# Mutating a nanobody against ribosomal protein bS6

The target was bS6, a small ribosomal subunit protein from an unclassified member of candidate division Zixibacteria. The site spanned a helix and the neighboring strands.

Target sequence: MRTYELTFILNPNLDEETVSAEIKKIEDQIKSLNGKVLEIQPLGLRSLTYEIKKHRQGNYITIYYEAEPGVSTQIENTMKLNESILRFLTIVLRPSEYTRKEKEEKETPQPESSE

Starting nanobody: QVQLVESGGGLVQAGDSLRLACAASGIRSNFFNEGWFRQAPGKEREYIARISLIVGKTYYADSVKGRYTISRDNAKNTAYLQMNSLKPEDTANYYCAASRTLDKPESESYVDYWGQGTQVTVSS

All structures and binding effects here were predicted by computation, and none was measured. Numbering is sequential along each chain, without an antibody scheme.

Initially, binder Arg50 and Ser52 in CDR2 made a salt bridge and a hydrogen bond to target Glu16, while binder Ile54 and Val55 lay against the helix. CDR1 met the strand carrying target Glu39, Ile40 and Pro42. Each mutant was built from the best binder so far, called the parent.

## Mutant 1

The modeled complex suggested that serine 52 to proline with leucine 53 to phenylalanine greatly loosened binding relative to the parent. Binder Ser52 had hydrogen-bonded to target Glu16, and Leu53 had grazed target Pro42. The mutant could not be placed reliably. Proline lacks a hydroxyl and restricts the backbone, either of which could have hurt.

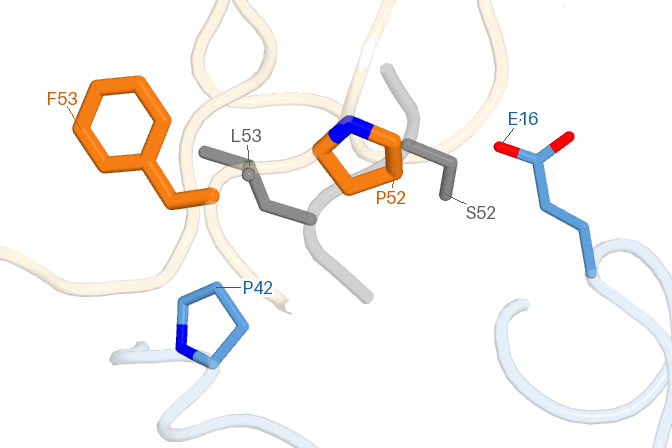
Serine 52 to proline and leucine 53 to phenylalanine on the parent's pose, with old side chains gray, new ones orange, and target Glu16 and Pro42 blue. Each close-up shows one of several predicted models, with close polar atoms joined by dashes; the description keeps to bonds found in a majority of the models.

## Mutant 2

Under phenylalanine 32 to proline and leucine 53 to phenylalanine, predicted affinity went down sharply. Binder Phe32 had covered target Ile40 and Pro42, and no dependable complex remained. Proline may have covered this hydrophobic patch poorly, though neither mutation was isolated.

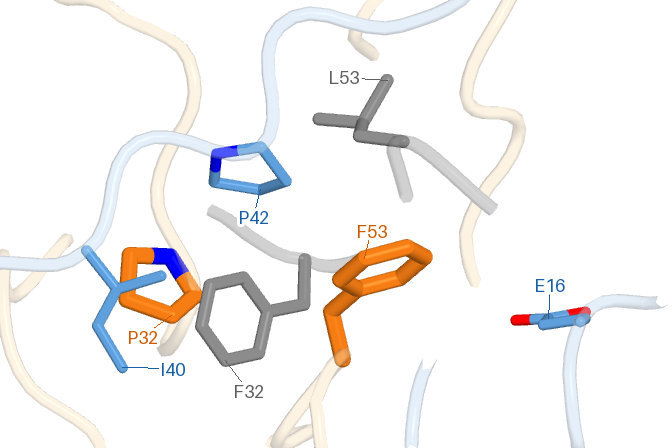
Phenylalanine 32 to proline and leucine 53 to phenylalanine, with target Glu16, Ile40 and Pro42.

## Mutant 3

For phenylalanine 32 to tyrosine with arginine 50 to serine, the direction of predicted binding was steeply downward. The binding mode became uncertain. Serine could not replace binder Arg50's salt bridge to target Glu16, and tyrosine added a polar hydroxyl to a ring that had faced target Ile40 and Pro42.

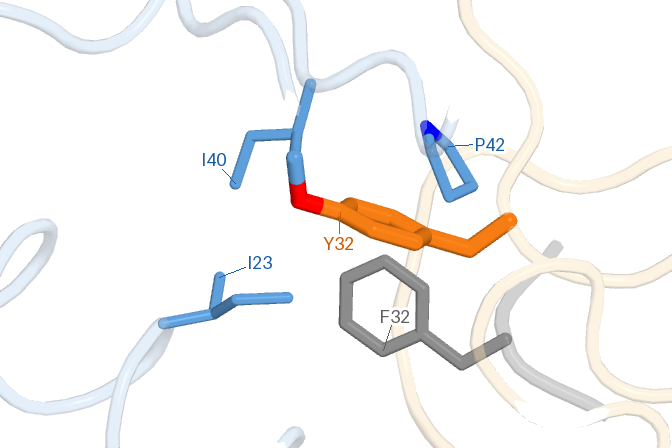
Phenylalanine 32 to tyrosine, with target Ile23, Ile40 and Pro42.

## Mutant 4

Predicted binding, given serine 52 to arginine and leucine 53 to tyrosine, dropped heavily. No credible arrangement emerged. Arginine complements target Glu16 in charge, but may have been too long for the space from which binder Ser52 had bonded to it.

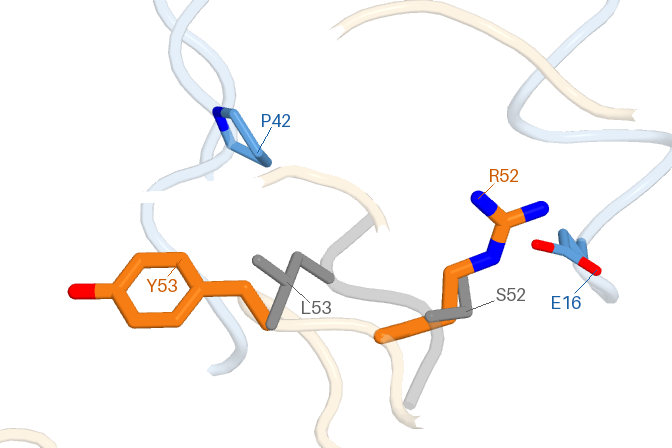
Serine 52 to arginine and leucine 53 to tyrosine on the parent's pose, with target Glu16 and Pro42.

## Mutant 5

With phenylalanine 31 to valine and serine 52 to tyrosine installed, the nanobody was predicted to be a far inferior binder. Its placement was unresolved. Binder Phe31 had only brushed target Pro42, so replacing the compact hydrogen-bond donor beside target Glu16 seemed the likelier cause.

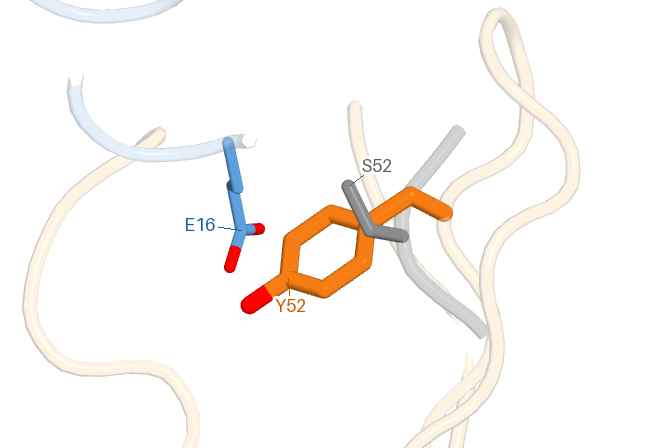
Serine 52 to tyrosine on the parent's pose, with target Glu16.

## Mutant 6

Modeling suggested that arginine 50 to serine alone greatly loosened binding. Without the salt bridge to target Glu16, the nanobody found no convincing position, implying that this charge pair was an anchor. This mutation could also account for mutant 3, leaving the effect of binder Tyr32 open.

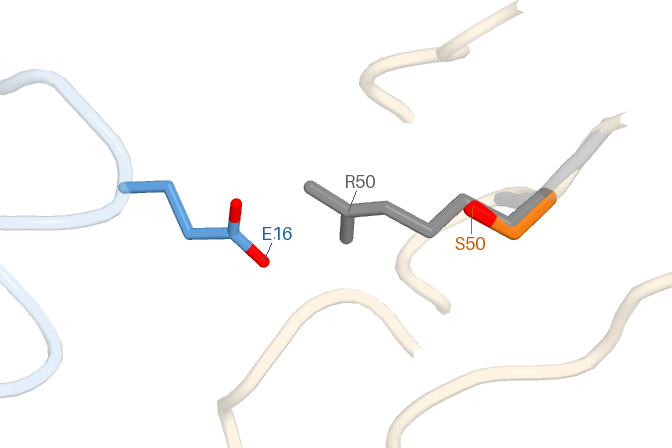
Arginine 50 to serine on the parent's pose, with target Glu16.

## Mutant 7

Under phenylalanine 32 to isoleucine and isoleucine 54 to leucine, predicted affinity went up, and this mutant became the parent. Binder Ile32 still covered target Ile40 and Pro42. Binder Leu54 kept the packing against target Val19, Ser20 and Ile23 and the backbone hydrogen bond to target Asn59, but left Glu16 and Pro42. The nanobody shifted, bringing its Leu53 onto target Pro42. Reshaping these hydrophobic side chains may have improved the fit, though neither could be credited alone.

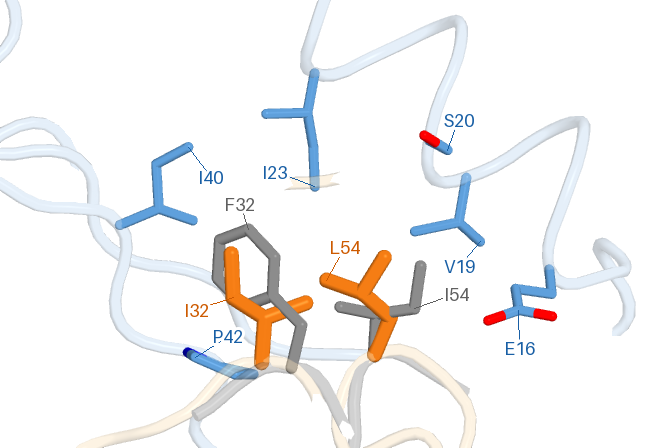
Phenylalanine 32 to isoleucine and isoleucine 54 to leucine, with target Val19, Ser20, Ile23, Ile40 and Pro42.

## Mutant 8

For asparagine 30 to glutamine with serine 52 to glycine, computed binding moved sharply downward. In the parent, binder Asn30 rested on target Gln41 and binder Ser52 bonded to target Glu16. The mutant had no trustworthy placement, hinting that small size without a hydroxyl was insufficient at position 52.

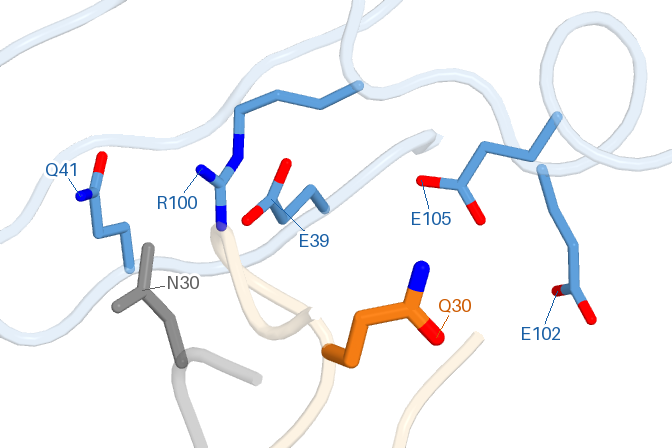
Asparagine 30 to glutamine on the parent's pose, with target Glu39 and Gln41.

## Mutant 9

Modeled binding, given arginine 28 to phenylalanine and valine 55 to histidine, fell steeply. Binder Arg28 had touched target Glu102, and binder Val55 had sat against target Glu16 and Val19. The complex became ill-defined, perhaps through lost charge near an acidic stretch or crowding at the helix.

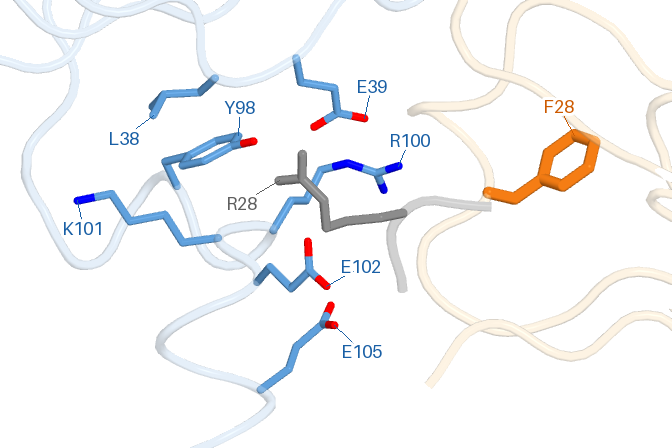
Arginine 28 to phenylalanine on the parent's pose, with target Glu39, Glu102 and Glu105.

## Mutant 10

With glycine 56 to serine installed, the nanobody was predicted to be a superior binder and became the parent. Neither residue contacted the target consistently. The binder repositioned, however: its Ser29 gained packing and a hydrogen bond with target Gln41, while its Leu54 left target Ile23. The benefit was probably indirect, perhaps because serine made CDR2 less flexible.

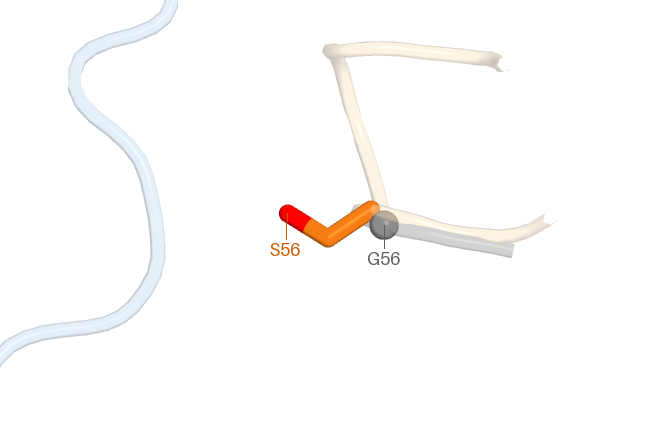
Glycine 56 to serine, with no target residue near enough to draw.

## Mutant 11

The model suggested that serine 29 to methionine with isoleucine 32 to tyrosine loosened binding severely. No reliable complex formed. Methionine lacked the hydroxyl that binder Ser29 offered target Gln41, and tyrosine may have suited target Ile40 and Pro42 less well than isoleucine had.

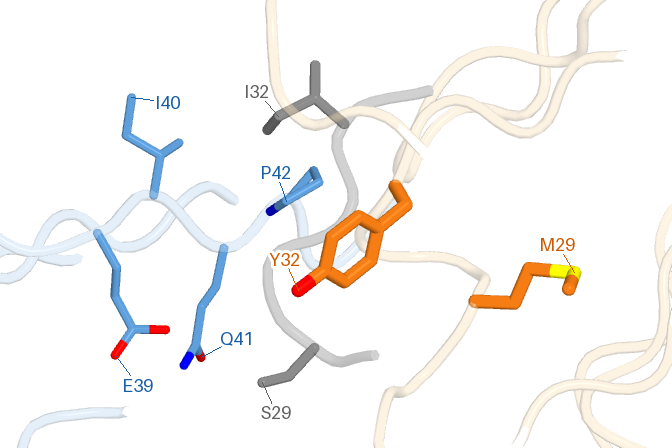
Serine 29 to methionine and isoleucine 32 to tyrosine on the parent's pose, with target Glu39 through Pro42.

## Mutant 12

Under valine 55 to tyrosine and tyrosine 59 to histidine, expected affinity went far down. Both original binder residues had leaned on target Glu16, and Val55 also on target Val19. The mutant's position was uncertain. As in mutant 9, a ring at binder position 55 may have been too bulky.

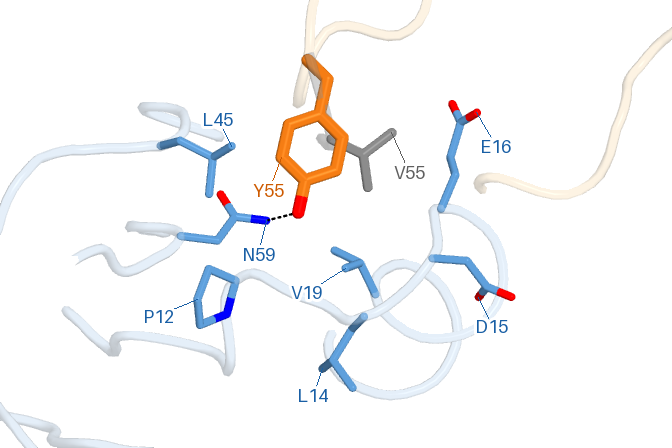
Valine 55 to tyrosine, with target Leu14, Glu16, Val19 and Asn59.

## Mutant 13

For serine 52 to aspartate with arginine 100 to tryptophan, the predicted direction of binding was strongly downward. Binder Arg100 had made no lasting contact, whereas binder Ser52 had bonded to target Glu16. Repulsion between aspartate and that glutamate could explain why no clear binding mode remained.

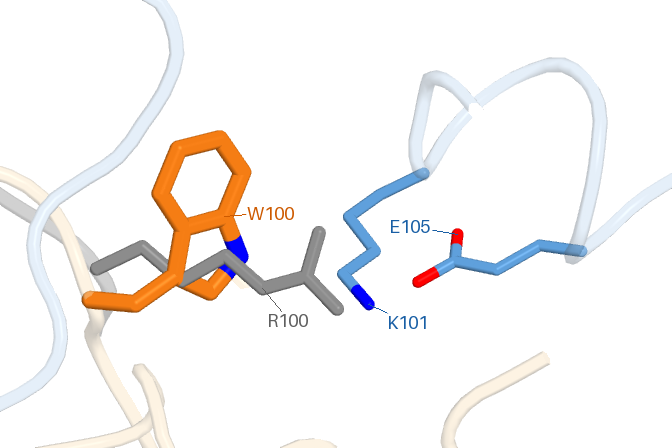
Binder arginine 100 to tryptophan on the parent's pose, with target Lys101 and Glu105.

## Mutant 14

Predicted binding, given leucine 53 to tyrosine and valine 111 to tyrosine, rose, and both mutations were carried forward. Binder Tyr53 stayed on target Pro42, while binder Tyr111, like the valine, made no consistent contact. Binder Asp103 gained a salt bridge to target Lys24, binder Lys104 lost one to target Glu17, and binder Leu54 left target Val19.

Aromatic rings often stack well on proline, but the gain could not be assigned to either mutation. Tyr53's acceptance here pointed to Arg52 as the likelier problem in mutant 4.

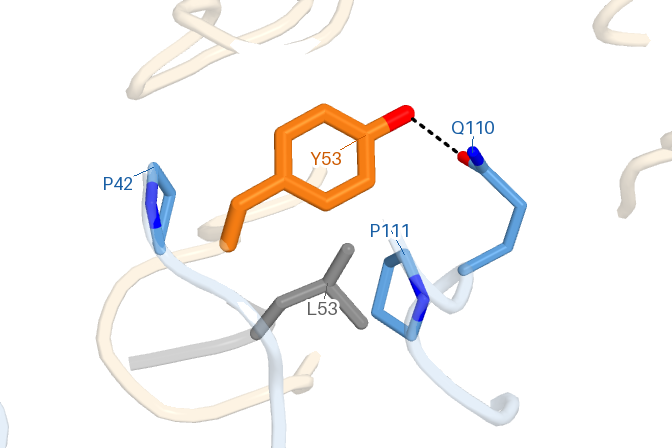
Leucine 53 to tyrosine, with target Pro42, Gln110 and Pro111.

## Mutant 15

With serine 29 to tryptophan and asparagine 33 to glycine installed, the nanobody was computed to be a much poorer binder. Binder position 29 lost its hydrogen bond and packing with target Gln41, and binder position 33 its faint touch on target Glu16. The nanobody moved, and its Arg28 gained packing and a salt bridge with target Glu105, apparently too little to compensate.

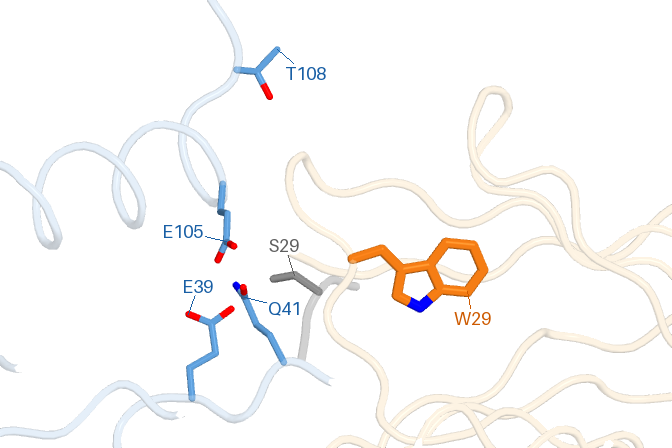
Serine 29 to tryptophan, with target Glu39, Gln41 and Glu105.

## Mutant 16

The modeled complex suggested that aspartate 103 to glutamate with tyrosine 110 to aspartate loosened binding. Binder Glu103 kept the charge but lost the salt bridge to target Lys24, so side-chain length may have mattered. Binder position 110 had no persistent contact either way, and the contacts did not explain why binder Ile32 left target Ile40.

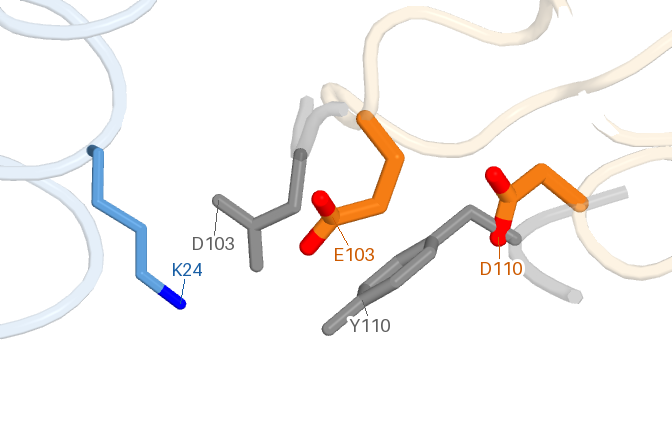
Aspartate 103 to glutamate and tyrosine 110 to aspartate, with target Lys24.

## Mutant 17

Under leucine 54 to tyrosine and serine 56 to aspartate, predicted affinity went down greatly. Binder Leu54 had lain against target Glu16 and Ser20, with a backbone bond to target Asn59, and binder Ser56 had skimmed target Gly44 and Leu45. The mutant could not be positioned dependably, perhaps because the ring crowded the helix or the new charge lacked a partner.

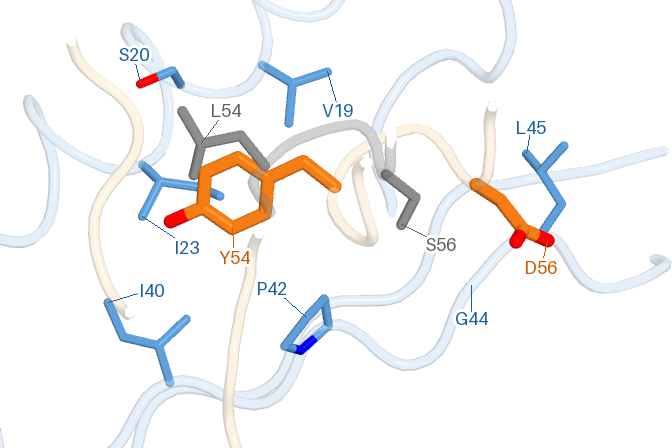
Leucine 54 to tyrosine and serine 56 to aspartate, with target Ser20, Ile23, Gly44 and Leu45.

## The best design and what the target favored

Mutant 14 was best overall, with a confidently modeled interface and far better predicted binding than the start. It carried phenylalanine 32 to isoleucine, leucine 53 to tyrosine, isoleucine 54 to leucine, glycine 56 to serine and valine 111 to tyrosine.

Final sequence: QVQLVESGGGLVQAGDSLRLACAASGIRSNFINEGWFRQAPGKEREYIARISYLVSKTYYADSVKGRYTISRDNAKNTAYLQMNSLKPEDTANYYCAASRTLDKPESESYYDYWGQGTQVTVSS

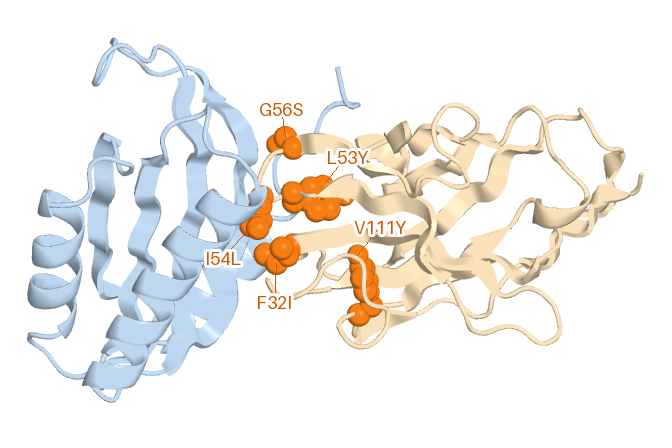
The final complex, with the target pale blue, the binder pale orange and side chains differing from the start as orange spheres.

At the helix, the predictions favored binder Arg50 and Ser52 as charged and hydroxyl partners for target Glu16. Aliphatic binder residues supplied the packing: Leu54 and Val55 over target Glu16, Val19 and Ser20, and Leu102 over target Ile23 and Lys24. Binder Asp103 paired with that lysine.

Along the strand, they favored small polar binder residues, Ser29 and Asn30, for target Gln41 and Glu39. Binder Ile32 covered target Ile40 and Pro42, with binder Tyr53 also on the proline. Serine was preferred to glycine at binder position 56.

The predictions argued most clearly against removing binder Arg50, and every mutant replacing Ser52 fared badly. Evidence from paired mutations also discouraged bulk at binder position 29, proline or tyrosine at 32, rings at 54 and 55, and a longer acid at 103.